User: What surface does this nanobody cover on its target, an antibiotic biosynthesis monooxygenase from Novosphingobium?

Target: MTFAKQYVLTAAEDKVTDLKLALLALAIRVRSIPGASGVEVLQDRDDPANFLFIEHWDSAEAHQSGGKLLGKEAFAPIMGAIGAPPKAYSLDSLMD

Starting nanobody: EVQLVESGGGLVQAGGSLRLSCVASGIIRDDNIMAWYRQPPGNERDWVATIFFDLGVYADSVKGRFTVSRDNAKNTLYLQMNSLEPEDTATYYCWDNSRRIWGQGTLVTVSS

Model: It covers a helical face bearing K72, F75 and M79, the loop from I82 to P86, and strand residues Y7, A88 and Y89. Numbering is sequential along each chain, not an antibody scheme. All structures and binding effects here are model predictions, and experiments might disagree.

User: Call the best design so far the parent. Where does the nanobody with I33->V + V57->E land relative to it?

Model: Far below it in predicted binding. CDR1's I33 lies against target Y7 and P86, and CDR2's V57 against target I82. The variant has no reliable pose, so the shorter side chain, the charge beside a hydrophobic residue, or both could be responsible.

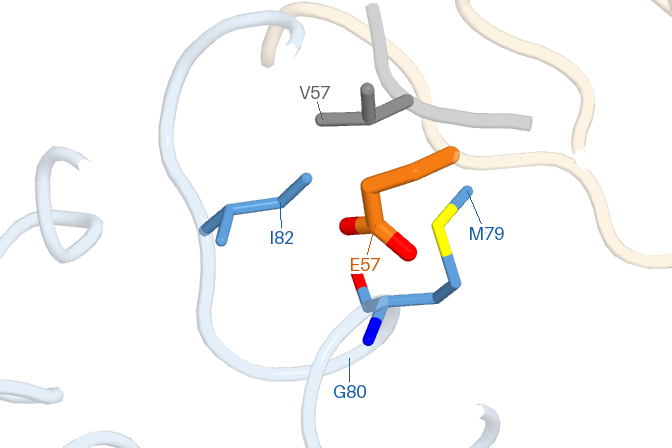
V57->E near target M79, G80 and I82, with the old side chain gray, the new orange and target residues blue. Here and below, any dashes link polar atoms that lie close in one sampled model; the text follows the consensus of the predictions, so the two can differ.

User: Does F52->L + F53->D outperform the parent?

Model: No, it is predicted to do far worse. In CDR2, F52 meets target F75 and M79, while F53 covers target G71, K72 and F75. With both rings gone, the model cannot place the binder convincingly.

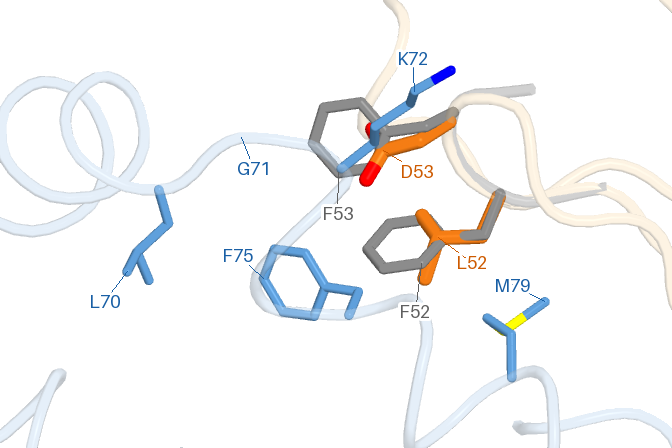
F52->L + F53->D, overlaid on the parent's pose, near target G71, K72, F75 and M79.

User: Does F52->M + L55->F leave affinity intact?

Model: Yes, predicted affinity holds, and the parent stays. Flexible, nonpolar M52 keeps F52's partners. CDR2's L55 touches target K72, F75, A76 and M79; F55 loses F75, and binder D54 no longer nestles against K72, at little apparent net cost.

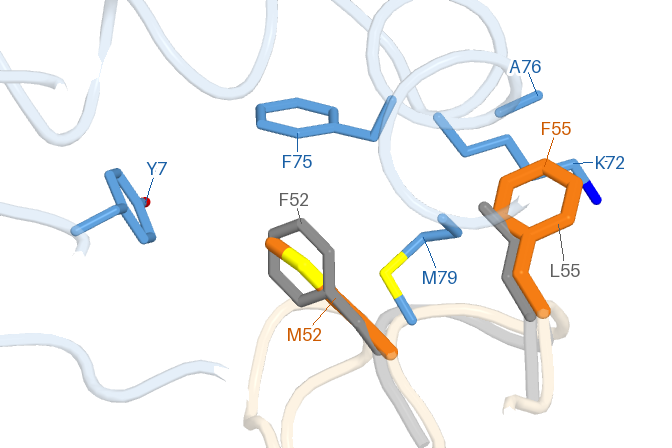
F52->M + L55->F near target K72, F75, A76 and M79.

User: Is F53->Q predicted to strengthen or weaken binding?

Model: To weaken it greatly. This replacement alone leaves no trustworthy pose, suggesting that polar glutamine cannot substitute for a flat ring over target G71, K72 and F75.

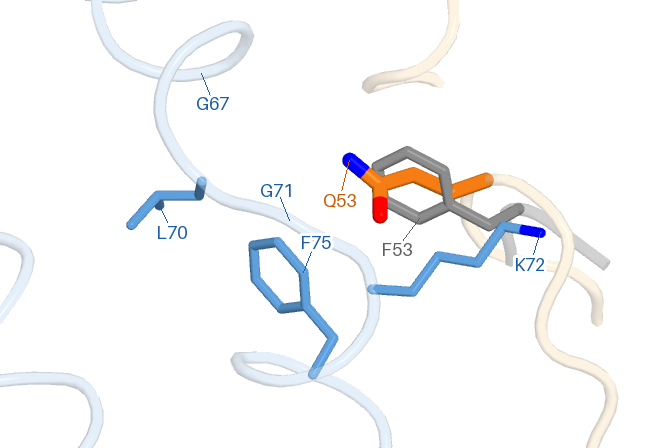
F53->Q near target G71, K72 and F75.

User: Suppose D54->W + N97->V were present. Would the binder be poorer?

Model: Yes, much poorer in the model. D54 forms a salt bridge with target K72, and CDR3's N97 hydrogen-bonds to the backbone of target A88. Neither new side chain can reproduce its predecessor's bond, and the docking becomes uncertain.

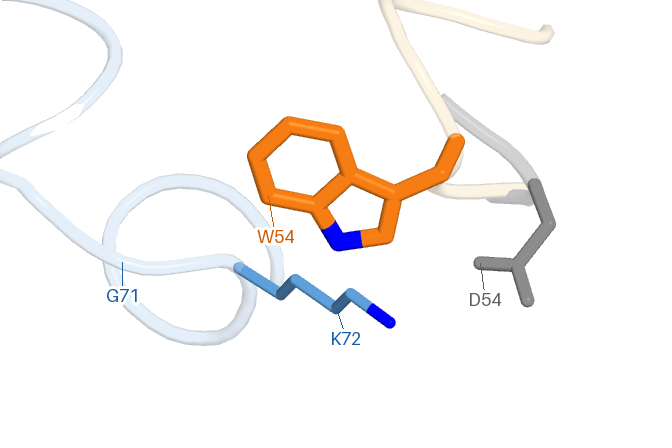
D54->W near target G71 and K72.

User: Does F53->I + L55->Y weaken binding?

Model: Yes, sharply, by prediction. No dependable pose emerges. Losing the ring at 53 or putting a bulky, hydroxyl-bearing one against the target helix at 55 could explain it.

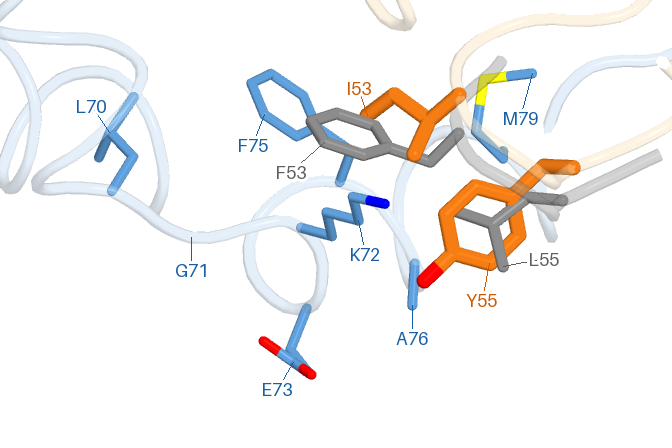
F53->I + L55->Y near target K72, F75, A76 and M79.

User: Where does F52->H + N97->D land?

Model: On par in predicted binding, so the parent stays. H52 still meets target F75 and M79. D97 loses N97's hydrogen bond and only grazes target P86 and A88, while binder V57 gains target M79, perhaps compensating.

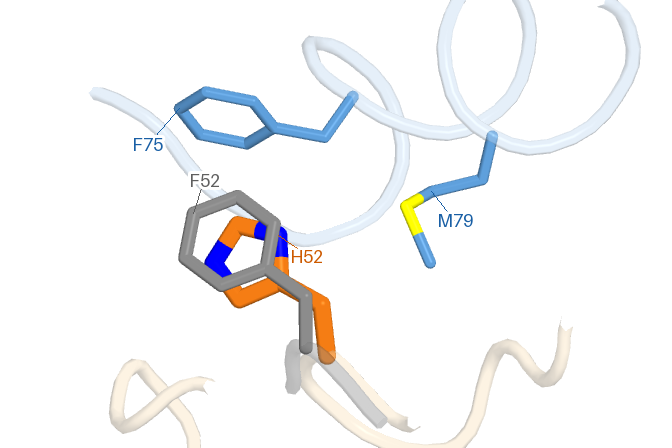
F52->H near target F75 and M79.

User: Is it fair to say F52->I + L55->I beats the parent?

Model: No, it is predicted to underperform. Both positions lose target F75, and binder D54 loses its contact and salt bridge with target K72. Isoleucine branches near the backbone and may fit this helical face poorly.

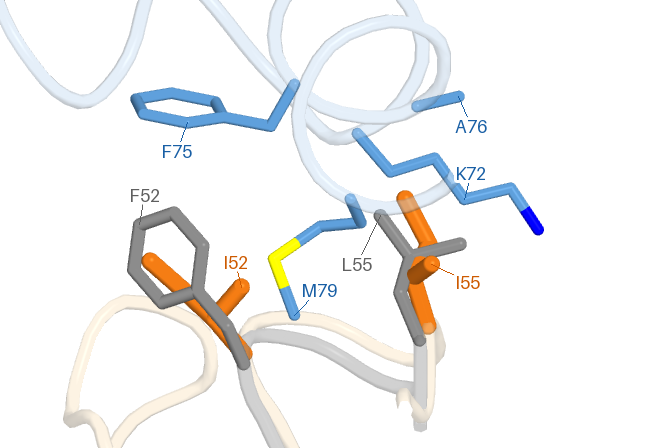
F52->I + L55->I near target K72, F75, A76 and M79.

User: Does affinity survive F52->Y + L55->Y?

Model: No, predicted affinity drops steeply, with no credible pose. The parent's nonpolar contacts around target F75 and M79 may leave little room for hydroxyls. Both designs containing Y55 fare badly, though neither isolates it.

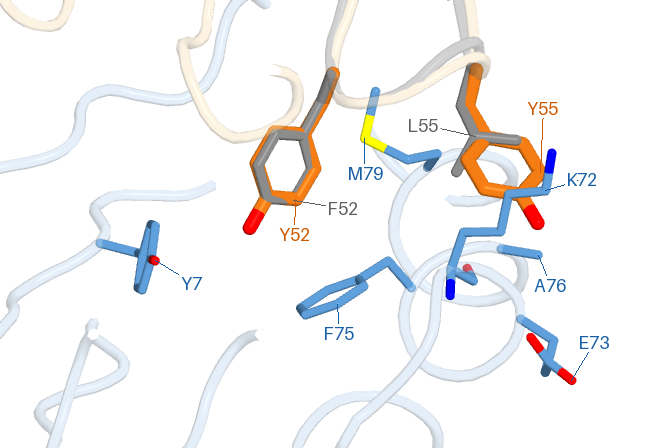
F52->Y + L55->Y near target K72, F75, A76 and M79.

User: Would N97->D + R100->K strengthen or weaken binding?

Model: It is predicted to strengthen it, and this becomes the parent. D97 keeps the hydrogen bond to target A88's backbone and adds contact with target K87, whose charge it complements. In CDR3, K100 retains R100's contact with target Y89 and also bonds to A88's backbone. The credit belongs to the pair.

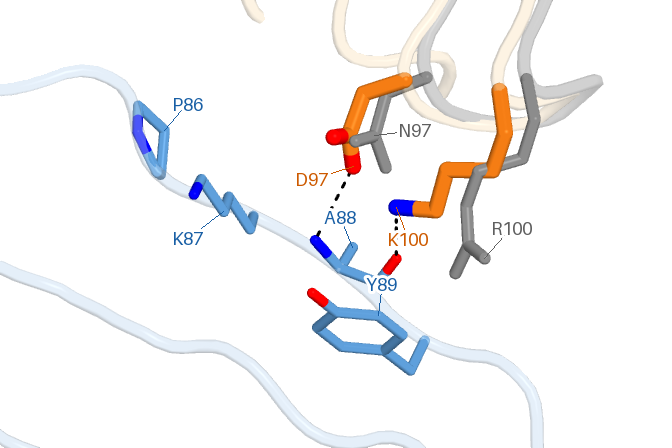
N97->D + R100->K near target K87, A88 and Y89.

User: Would adding T50->L make a poorer binder?

Model: No, about as good in the model, and it is not kept. This CDR2 position shifts from target P86 to P85. Binder F53 loses target F75, and D97 and K100 lose their bonds to target A88. The contacts do not explain why binding holds.

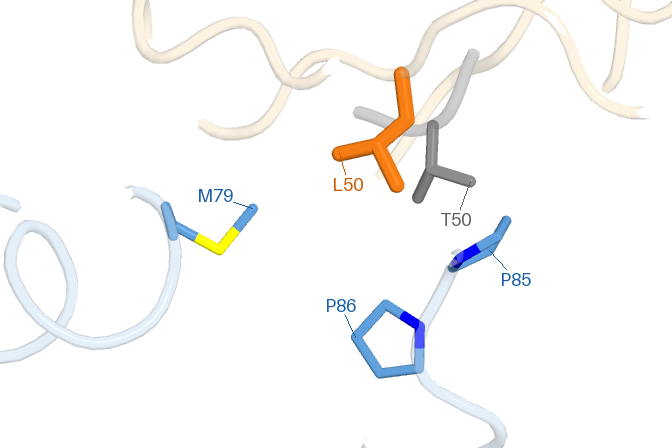
T50->L near target M79, P85 and P86.

User: Does D97->L weaken binding?

Model: Yes, predicted binding falls. Leucine touches target A88 but gives up the hydrogen bond and target K87, while binder I33 loses target P86. A polar side chain seems better suited to this strand.

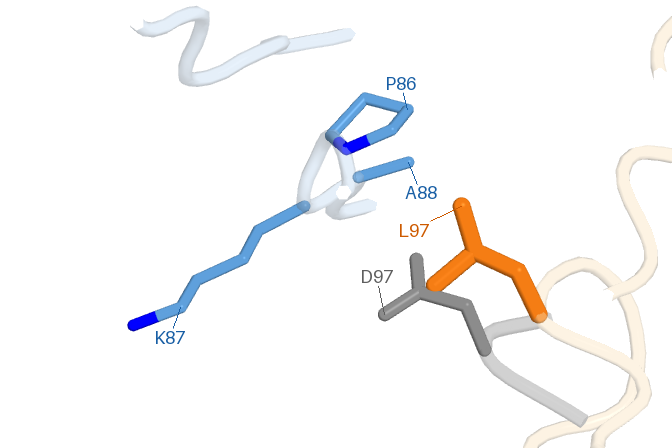
D97->L near target P86, K87 and A88.

User: Where does L55->M + K100->M fall against the parent?

Model: Far below, by prediction. M55 keeps target F75, A76 and M79 and adds K72, whereas M100 makes no lasting contact. Losing lysine's hold on target A88 and Y89 is the likelier cause, though it is not isolated.

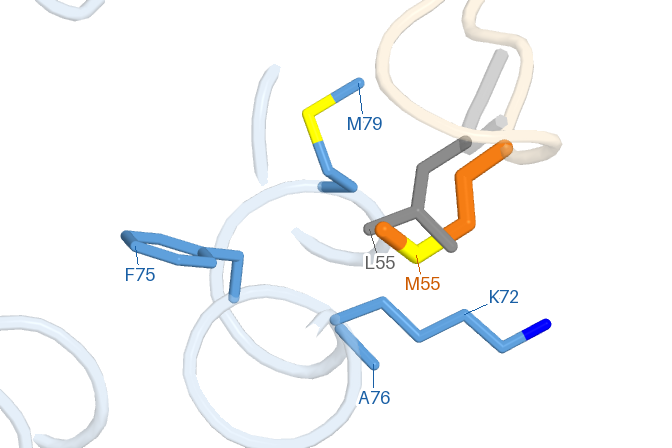
L55->M near target K72, F75, A76 and M79.

User: Does I33->N + K100->V outperform the parent?

Model: No, it is predicted to bind far more weakly. N33 loses target Y7 and only brushes P86, V100 lets go of the target, and binder T50 loses P86 too. Both nonpolar coverage and lysine's reach appear to be missing.

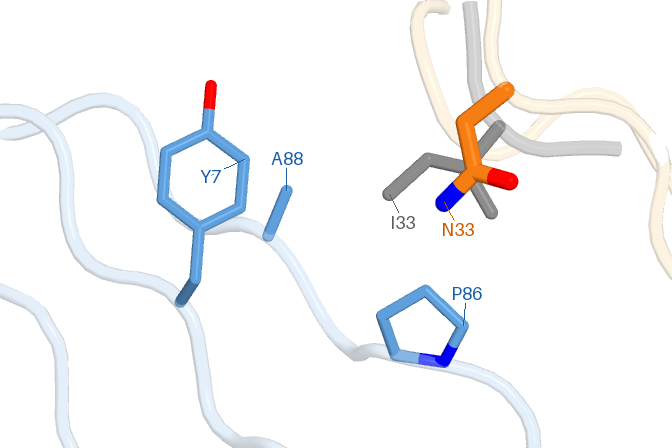
I33->N near target Y7, P86 and A88.

User: Does T50->L + K100->W leave affinity intact?

Model: No, computed affinity plunges, and no pose is convincing. Since L50 alone is tolerated, suspicion falls on bulky tryptophan replacing the lysine beside target A88 and Y89.

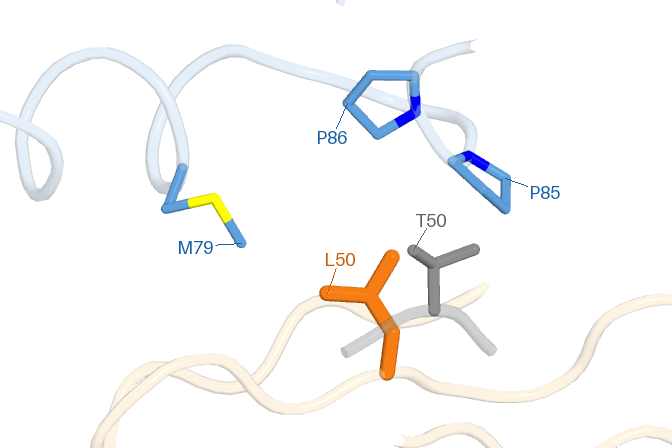
T50->L near target M79, P85 and P86.

User: Is F52->G expected to strengthen or weaken binding?

Model: To weaken it greatly. Glycine loses target F75 and scarcely reaches M79, probably leaving a gap against the helix and loosening CDR2.

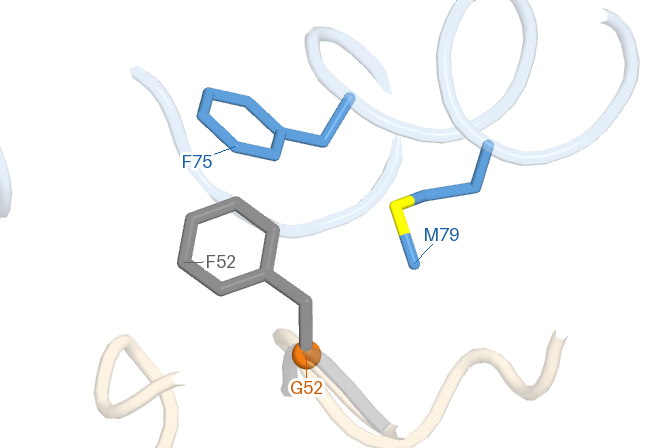
F52->G near target F75 and M79.

User: Suppose the binder had R29->Q + T50->N. Would it be poorer?

Model: Yes, far poorer in the prediction. CDR1's R29 loses its faint touch on target Q64, and position 50 moves from target P86 to P85. L50 makes that same shift harmlessly, so asparagine's polarity or the lost arginine charge may matter; the contacts cannot decide.

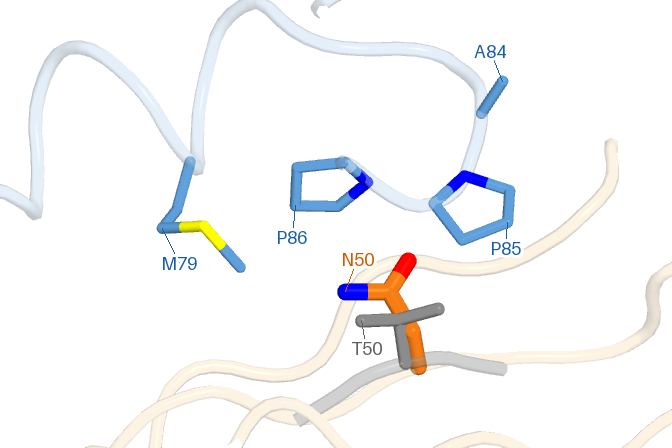
T50->N near target A84, P85 and P86.

User: Does F52->M + F53->Y weaken binding?

Model: No, predicted binding strengthens, making this the parent. M52 keeps target F75 and M79. Y53 holds target K72 and F75 and adds G71, which F53 no longer reaches in the previous parent. Broader ring coverage may help, but neither replacement is tested alone.

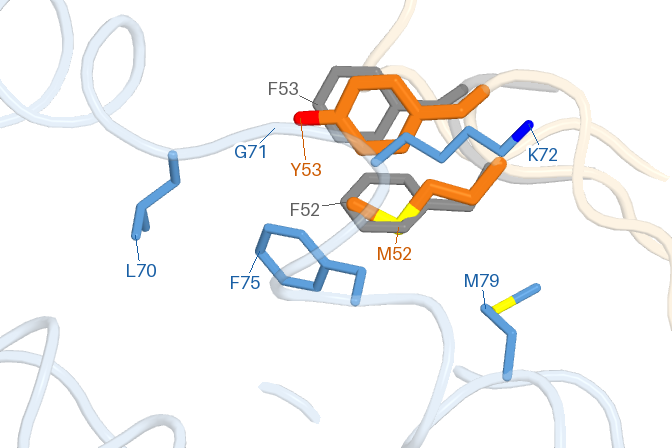
F52->M + F53->Y near target G71, K72, F75 and M79.

User: Where does I33->F land?

Model: Above the parent in predicted binding, and it is kept. F33 retains target Y7 and P86 and adds M79, K87 and A88. The larger ring seems to fill space between helix and strand.

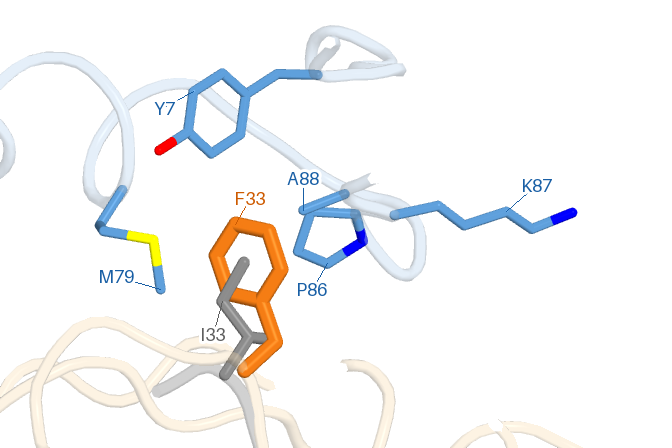
I33->F near target Y7, M79, P86, K87 and A88.

User: Which design is best overall, and what does this target want?

Model: The best carries I33->F + F52->M + F53->Y + N97->D + R100->K. It is predicted to bind far better than the start, with a confidently modelled interface.

Final nanobody: EVQLVESGGGLVQAGGSLRLSCVASGIIRDDNFMAWYRQPPGNERDWVATIMYDLGVYADSVKGRFTVSRDNAKNTLYLQMNSLEPEDTATYYCWDDSRKIWGQGTLVTVSS

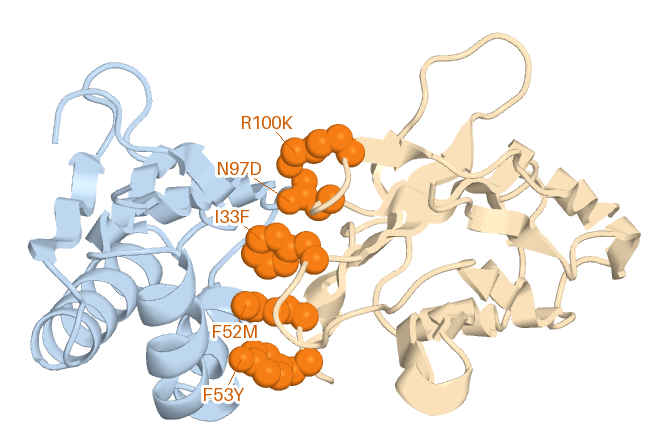
The final complex, with the target pale blue, the binder pale orange and side chains differing from the start as orange spheres.

The predictions favor a largely hydrophobic center with polar edges. On the binder, that means phenylalanine at 33 between target Y7, M79 and P86, a side chain such as methionine at 52 reaching target F75 and M79, and an aromatic ring at 53 over target G71 to F75. L55, V57, T50 and framework Y37 and W47 cover the rest of the helix and loop, though the framework pair is untested. At the edges, D54 pairs with target K72, and D97 and K100 engage the target strand from K87 to Y89.

They disfavor glycine at 52, glutamine at 53 and leucine at 97. With less certainty, because the replacements come in pairs, they also argue against other nonaromatic residues at 53, tyrosine at 55, smaller residues at 33 and hydrophobic residues at 100.